The target is a UTRA domain-containing protein from Gammaproteobacteria, possibly a single domain of it: MLRTRVGAPAKAAAALGLAEGDEVIKLRRLRLLNGSPVSLETTYIPPRFLPEPAELEHSLYALWQSRGIVPEDKHFLLKAVSCSDEVAELLNVPCGAPLLHIIQTSRNAQGEALEFSDILCRSDVYEFEVNG

The starting design was a 66-residue minibinder: LTYRIRLELTDDLHLILYIIRVDDDGNEEVVARERFEPDGKTHRVRYDLEDSNGKVRTVTIEVVYN

Modelled complex:
Amino acid sequence: MLRTRVGAPAKAAAALGLAEGDEVIKLRRLRLLNGSPVSLETTYIPPRFLPEPAELEHSLYALWQSRGIVPEDKHFLLKAVSCSDEVAELLNVPCGAPLLHIIQTSRNAQGEALEFSDILCRSDVYEFEVNG
Amino acid sequence: LTYRIRLELTDDLHLILYIIRVDDDGNEEVVARERFEPDGKTHRVRYDLEDSNGKVRTVTIEVVYN
């Protein structure tokens, strides 16, 4: 997992209710299923919801649950896209293969945006969980 | 108790969305199934799902498939 502090890109800033360039935490992860790459996930988080990114050891949602931060409302935008050469190499799929492009935003009960996630996933294997 | 969203892209390029309830024993139940054509339109679907404590959580899915 890669963890960095960055200026929010325009789409993430809009989704998070921030100005473009505002500081956010960026998480980048290549997810595996049985040792095979299945998705590339980039997540942007307002610093107030992950002030110490180094404390994230395993699961963001498990950490949030332990701190009373609850993703109440999730929104997904799903697209079918053609795979770029770089992404094809990372996901071990043929160049031009169709992928699922998933844009996910989660909000707490107060309507505050907790995350903006950009996910490129193999079309045959995507699963995610809704937890309390 | 958890829920999963499972996506399937069919050979004829339809997108199938599954909402799956998974109990603490790992038993799966499909509670919703939606099919989308590549029409380039925004389709908005919303589900109110219970967690293990009986609390309702809203999942909104906005699908754009072209």
């Amino acid at each position: 997992m890669l963890r960095t502090r960055v200026g929010a890109p325009a789409k993430a800033a809009a989704a998070l209710g921030l100005a473009e360039g505002d500081e956010v935490i960026k998480l980048r992860r290549l997810r595996l299923l049985n040792g095979s790459p299945v998705s590339l996930e980039t997540t942007y988080i307002p610093p107030r919801f992950l002030p110490e990114p180094a404390e994230l050891e395993h699961s963001l949602y498990a950490l949030w649950q332990s701190r009373g931060i609850v993703p109440e409302d999730k929104h997904f935008l799903l697209k079918a896209v053609s795979c770029s050469d770089e992404v094809a190499e990372l996901l071990n799929v043929p160049c031009g293969a169709p992928l699922l492009h998933i844009i996910q935003t989660s909000r707490n009960a107060q309507g505050e945006a907790l995350e903006f996630s950009d996910i490129l996933c193999r079309s045959d294997v995507y699963e995610f969980e809704v937890n309390g | 108790l958890t829920y999963r969203i499972r996506l399937e892209l069919t050979d004829d390029l339809h997108l199938i969305l599954y909402i799956i309830r998974v109990d603490d024993d790992g038993n799966e139940e499909v509670v919703a199934r939606e099919r989308f054509e590549p029409d380039g339109k925004t389709h908005r679907v919303r589900y109110d799902l219970e967690d293990s404590n009986g609390k309702v959580r809203t999942v909104t899915i906005e699908v754009v498939y072209n």

The site comprised two stretches of target strand, around Phe76 and Phe128, and their surroundings. The binder's first strand formed backbone hydrogen bonds with Tyr126, Phe128 and Val130, while its fifth paired with Glu72, Lys74, Phe76 and Leu78. Below, residues numbered up to 66 belong to the binder, and those from 70 upward to the target.

All structures and effects on binding described here came from computational prediction, with none measured in a laboratory. Each candidate was built from, and compared with, the best design so far, called the template.

The first candidate changed tyrosine 3 to leucine, valine 56 to isoleucine, isoleucine 61 to arginine and glutamate 62 to glutamine, and was predicted to be damaging. No reliable binding arrangement emerged. Ile61 had rested against the target's Phe76 and Leu78, so a charge in that oily environment was a plausible cause, though the mutations were not tested separately.

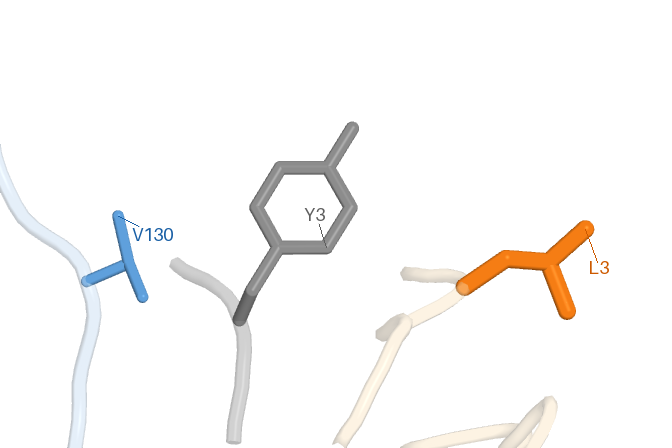
Tyrosine 3 to leucine, overlaid on the template's pose near Val130, with the old side chain gray, the new one orange and target residues blue. Only one of the repeated predictions is pictured each time, with dashes for its possible hydrogen bonds; the text follows the consensus of the predictions, so the two can differ.

Isoleucine 5 to methionine, made alone, was predicted to be advantageous. Met5 kept the backbone bond to the target's Phe128 and the contacts with Phe76 and Phe128, and also reached Tyr126. Its longer, flexible side chain probably settled more easily among these aromatic rings than branched isoleucine did. This candidate became the template.

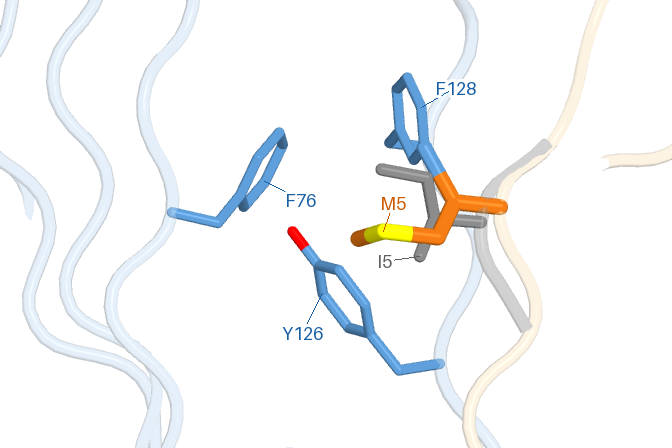
Isoleucine 5 to methionine among the target's Phe76, Tyr126 and Phe128.

Glutamate 8 to aspartate, valine 63 to phenylalanine and valine 64 to tryptophan together had a damaging predicted effect. Asp8 sat close to the target's Asp124, where like charges could repel. Phe63 found no partner beyond Leu78, and Trp64 kept Lys79 but lost Leu77. The binder's Leu7 also left Leu78, so the larger rings may have disturbed the fit.

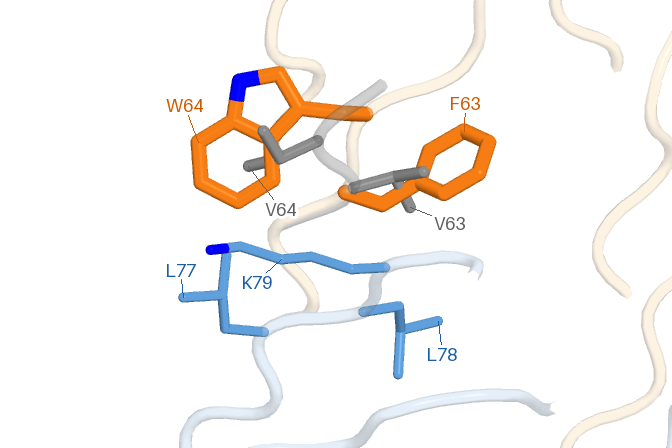
Valine 64 to tryptophan and valine 63 to phenylalanine beside the target's Leu77, Leu78 and Lys79.

Another candidate combined tyrosine 3 to isoleucine, valine 59 to leucine and valine 64 to tryptophan. It was predicted to be damaging, and the complex could not be modelled with confidence. The original residues had touched the target's Val130, its Phe76 and Phe128, and its Leu77 and Lys79, respectively. All the replacements were hydrophobic, suggesting that shape mattered too.

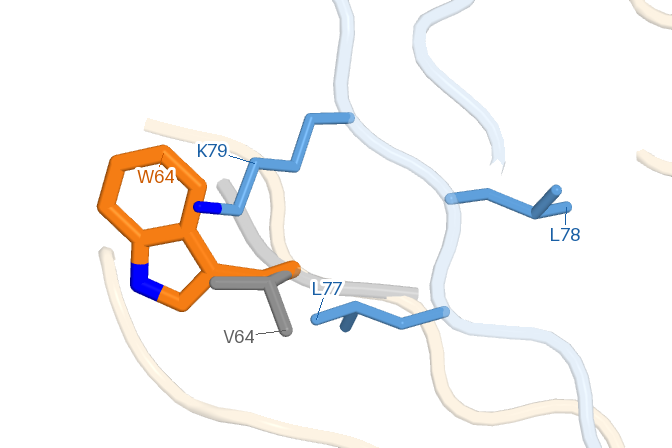
Valine 64 to tryptophan near the target's Leu77, Leu78 and Lys79.

Isoleucine 19 to leucine, arginine 57 to histidine, threonine 58 to isoleucine and isoleucine 61 to valine were jointly predicted to be advantageous. Ile58 preserved the backbone pairing and added contact with the target's Asp73, while the smaller Val61 still reached Phe76 and Leu78. Leu19 withdrew from Phe128, and His57 only brushed the region around Glu72. Isoleucine and valine both suit strands, which may have helped, but no mutation could be credited individually. All four entered the template.

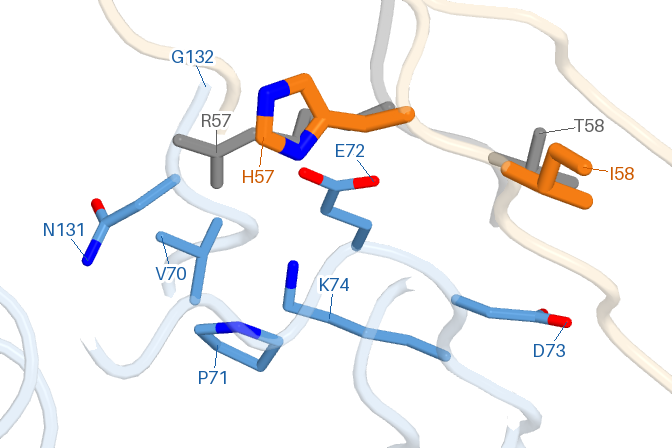
Arginine 57 to histidine and threonine 58 to isoleucine near the target's Pro71, Glu72, Asp73 and Lys74.

For arginine 4 to lysine, methionine 5 to glutamine and leucine 15 to alanine, the prediction was severely damaging. Lys4 still lay against the target's Glu127. Polar Gln5, however, lost Phe76 and Val130, and its backbone bond moved from Phe128 to Tyr126. Ala15 no longer reached Leu78 or Leu100. Weaker hydrophobic packing and a slipped strand pairing were likely explanations.

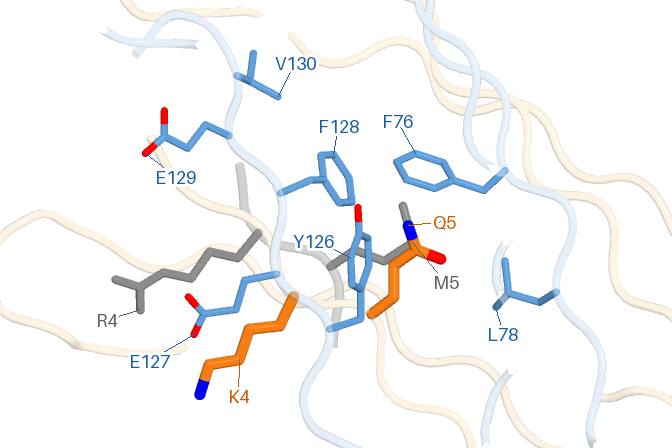
Methionine 5 to glutamine and arginine 4 to lysine near the target's Phe76, Tyr126, Glu127 and Phe128.

Pairing leucine 15 to tryptophan with aspartate 51 to histidine was predicted to be highly damaging and gave no dependable pose. Leu15 had fitted against the target's Leu78 and Leu100, where tryptophan may have been too bulky. Asp51 had touched the terminal Gly132, and its share of the effect was unknown.

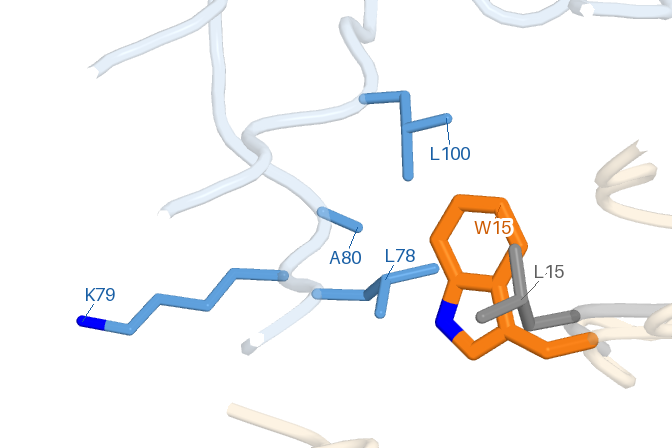
Leucine 15 to tryptophan near the target's Leu78, Ala80 and Leu100.

Valine 56 to phenylalanine, isoleucine 58 to leucine and glutamate 62 to lysine made a candidate predicted to be strongly damaging. Phe56 had no lasting target contact, and Leu58 lost Asp73. Lys62 kept its backbone pairing but gave up both the hydrogen bond and the packing that glutamate had made with the target's His75. That histidine may prefer an acidic neighbour, although the charge reversal was not isolated.

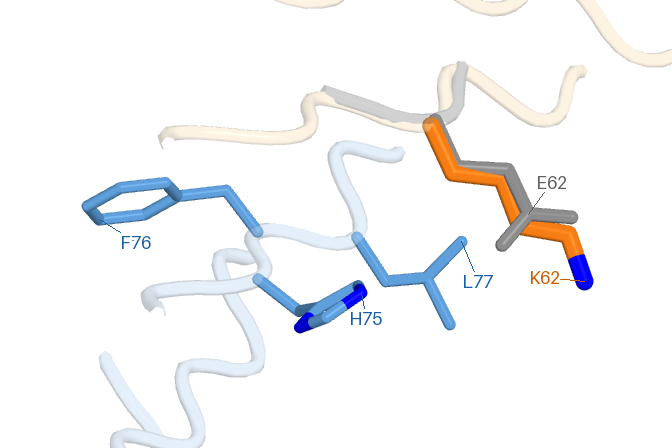
Glutamate 62 to lysine beside the target's His75, Phe76 and Leu77.

Threonine 2 to serine with leucine 15 to valine was predicted to be greatly advantageous. Ser2 came into closer contact with the target's Asn131, while Val15 only grazed Leu78 and Leu100. Nearby, the binder's Leu7 gained Tyr126 and Leu9 gained Leu99. A modest trim at position 15 may have let the first strand settle, though these small shifts did not fully explain so large a gain. Both mutations were carried forward.

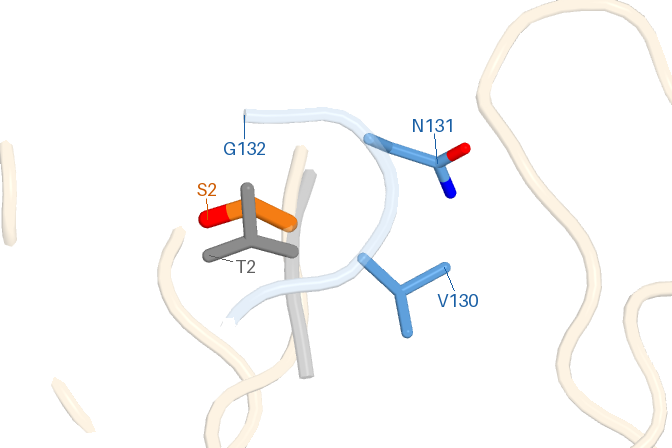
Threonine 2 to serine near the target's Val130, Asn131 and Gly132.

On its own, aspartate 51 to serine was predicted to be tolerated, with no clear change. The aspartate had only skimmed the target's Asn131, and serine made no persistent contact. Elsewhere, Arg4 lost a salt bridge to Glu129 while Arg6 gained one to Glu127. Position 51 appeared peripheral, and the template stayed unchanged.

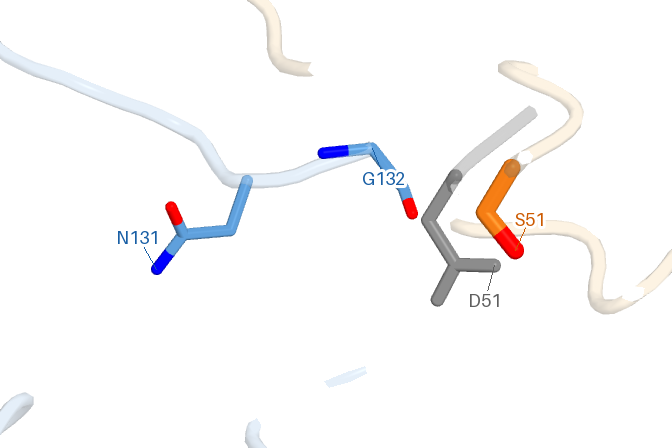
Aspartate 51 to serine near the target's Asn131 and Gly132.

The next candidate carried methionine 5 to leucine, leucine 7 to tyrosine, leucine 9 to tyrosine and histidine 57 to lysine. Its predicted effect was severely damaging, and its placement on the target was uncertain. Leu7 had nestled against the target's Leu78, Leu100 and Tyr126, and Leu9 against a patch including Ala80 and Pro98. Rings with polar tips may have crowded these spaces, but the other mutations could also have contributed.

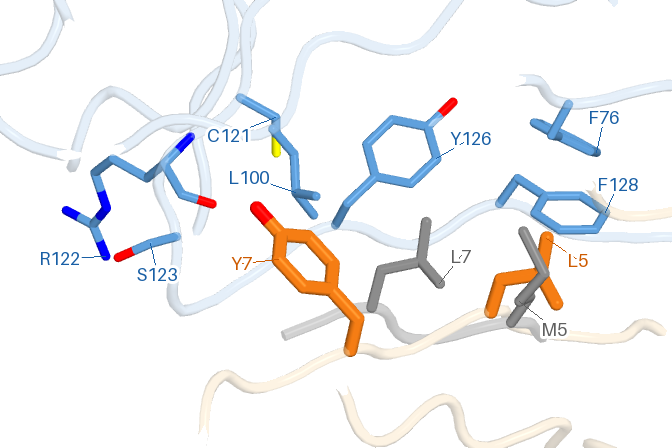
Leucine 7 to tyrosine and methionine 5 to leucine, overlaid on the template's pose near the target's Phe76, Leu100, Tyr126 and Phe128.

Leucine 1 to proline, glutamate 8 to alanine and glutamate 50 to proline were predicted to be advantageous as a group. Positions 1 and 8 touched the target only lightly before and after, and position 50 had no stable contact. Elsewhere, Tyr3 gained a hydrogen bond to Asn131 and Met5 reached Val130, while Ser2, Leu7 and Leu9 each gave up some contact. Removing a negative charge near the target's Asp124 may have helped, as might the stiffness of proline. This became the new template.

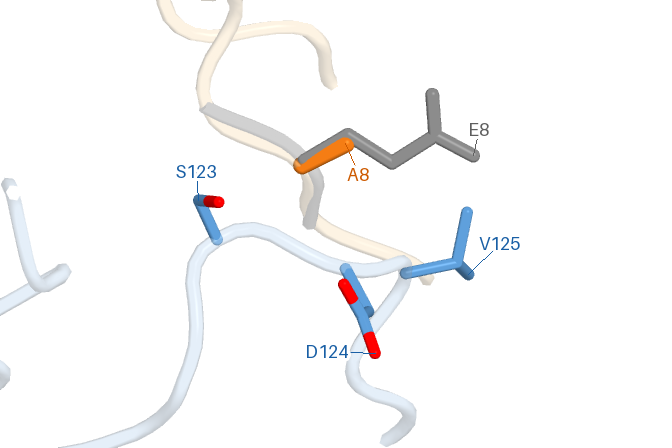
Glutamate 8 to alanine near the target's Ser123, Asp124 and Val125.

The single mutation leucine 7 to tryptophan was predicted to be damaging. Trp7 retained its backbone bond to the target's Tyr126 and touched Leu78 and Phe128, but lost Leu100. On the binder's fifth strand, Val61 and Val63 both lost Leu78. The large ring seemed to disrupt packing that the two strands shared.

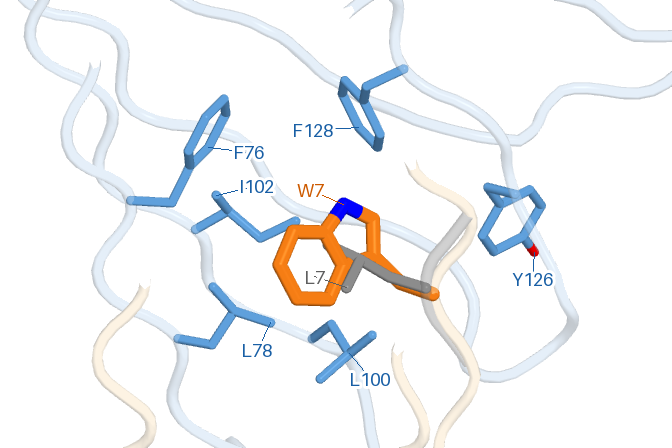
Leucine 7 to tryptophan among the target's Leu78, Leu100, Tyr126 and Phe128.

Valine 59 to isoleucine left the prediction essentially level and so counted as tolerated. Ile59 kept the target's Phe76 and extended to Lys74 and Val130. There was apparently room for an extra carbon, but the added contacts brought no clear benefit, and the template kept valine.

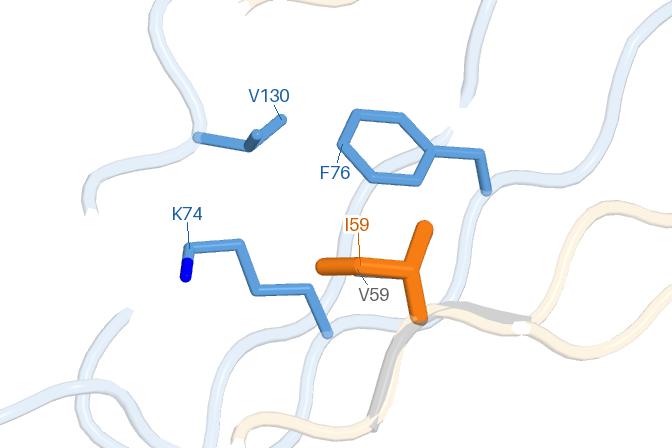
Valine 59 to isoleucine beside the target's Lys74, Phe76 and Val130.

Together, leucine 7 to phenylalanine, leucine 9 to isoleucine and threonine 60 to glutamate were predicted to be very damaging. Phe7 reached the target's Phe76 and Tyr126 but left Leu100, while Met5 lost Phe76 and Val130, as though displaced by the ring. Ile9 traded Pro98 for Leu100, and Glu60 lost threonine's contact with His75. Crowding at position 7 was again plausible, though not isolated here.

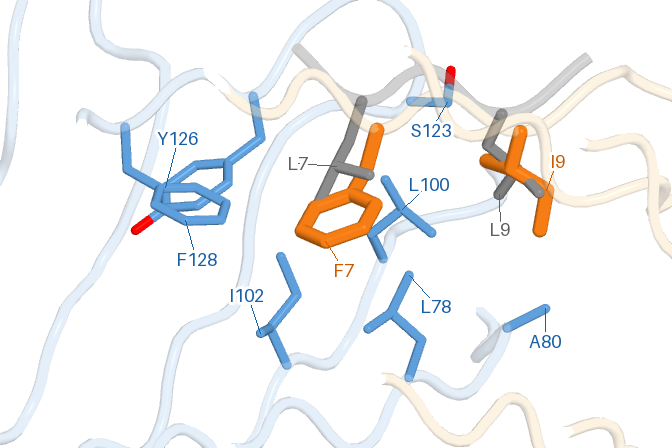
Leucine 7 to phenylalanine and leucine 9 to isoleucine near the target's Leu78, Ala80, Leu100 and Tyr126.

Arginine 6 to tyrosine was predicted to be tolerated, neither helping nor hurting appreciably. The salt bridge to the target's Glu127 disappeared, but the tyrosine still lay against that residue. The charge pair therefore seemed dispensable, at least with a ring in its place. The mutation was not adopted.

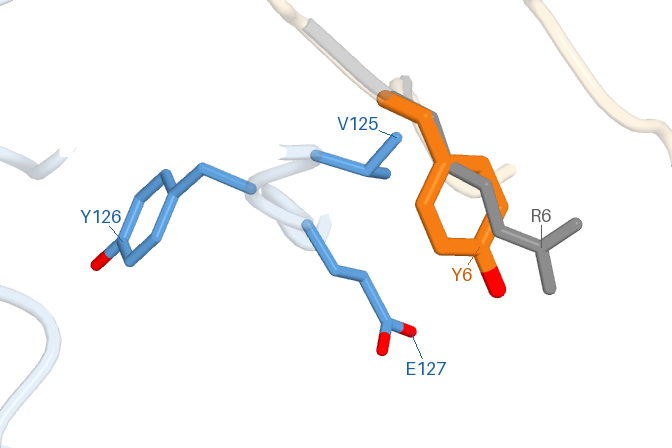
Arginine 6 to tyrosine beside the target's Val125, Tyr126 and Glu127.

A damaging effect was predicted for proline 1 to tyrosine combined with arginine 6 to isoleucine. Tyr1 lost proline's faint contact with the target's Asn131. Ile6 touched Val125 and Glu127 without a salt bridge, and Met5 lost Val130. Since the tolerated Tyr6 candidate had also lost that bridge and the Met5 contact, the contacts left this decline unexplained.

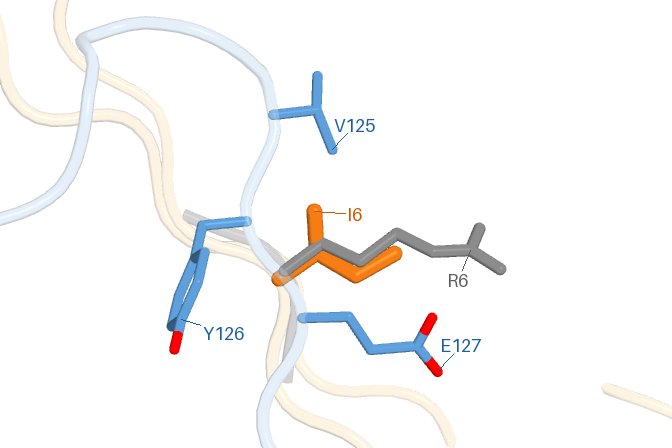
Arginine 6 to isoleucine beside the target's Val125, Tyr126 and Glu127.

Tyrosine 3 to phenylalanine with isoleucine 58 to arginine was predicted to be tolerated, performing much like the template, which was retained. Phe3 kept its backbone bonds to the target's Val130 and Asn131, although its packing against Val130 faded. Arg58 lost Asp73 but stayed paired with Glu72 and Lys74. Neither the tyrosine hydroxyl nor the Asp73 contact appeared essential.

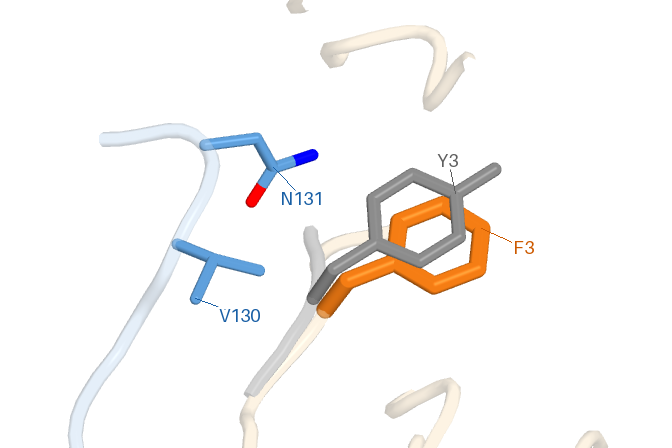
Tyrosine 3 to phenylalanine near the target's Val130 and Asn131.

Arginine 6 to asparagine, leucine 49 to tyrosine and valine 64 to threonine were collectively predicted to be severely damaging. Tyr49 gained a hydrogen bond to the backbone of the target's Val130, and Asn6 touched Val125 and Glu127 without a salt bridge. Thr64 lost contact with Leu77 and Lys79. Threonine resembles valine in shape, so its polarity may have been the difficulty, as may asparagine's weak preference for strands.

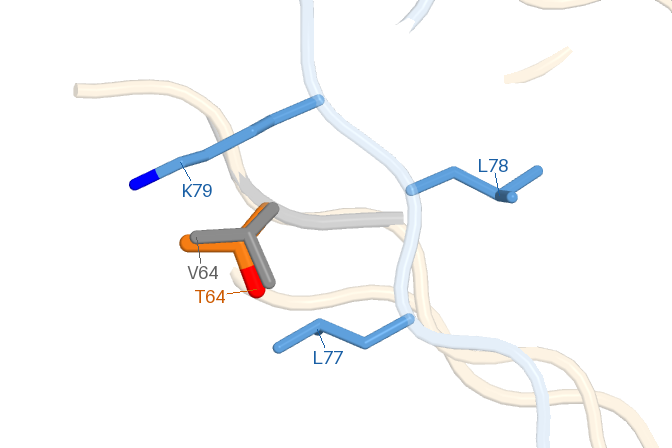
Valine 64 to threonine beside the target's Leu77, Leu78 and Lys79.

The best design overall was the template that added Pro1, Ala8 and Pro50 to the previously adopted Ser2, Met5, Val15, Leu19, His57, Ile58 and Val61. It had a confidently modelled interface and was predicted to bind far better than the start: PSYRMRLALTDDLHVILYLIRVDDDGNEEVVARERFEPDGKTHRVRYDLPDSNGKVHIVTVEVVYN

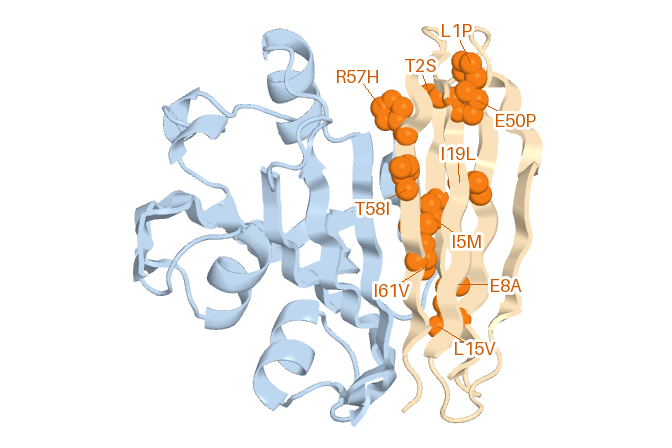
The final complex, with the target pale blue, the binder pale orange and side chains that differ from the start as orange spheres.

Taken together, the predictions favored a binder that paired its backbone with both target strands, through positions 3, 5, 7 and 9 on one side and 58, 60, 62 and 64 on the other. Between them, the target's Phe76, Leu78, Leu100 and Phe128 were best served by hydrophobic side chains of moderate size. Single mutations supported methionine over isoleucine at 5, leucine over tryptophan at 7, and either valine or isoleucine at 59.

Less directly, the predictions favored an aromatic ring at 3, leucine at 9 against the target's Ala80 and Pro98, and valine at 15, 61, 63 and 64. They also favored Thr60 and Glu62 beside His75, and an uncharged residue at 8 near Asp124. Positions 6, 51 and 58 accepted some variation. The features to avoid, mostly inferred from combined mutations, were bulky rings at 7, 9, 15, 63 and 64, polar or charged side chains at 5, 61 and 64, and a positive charge at 62.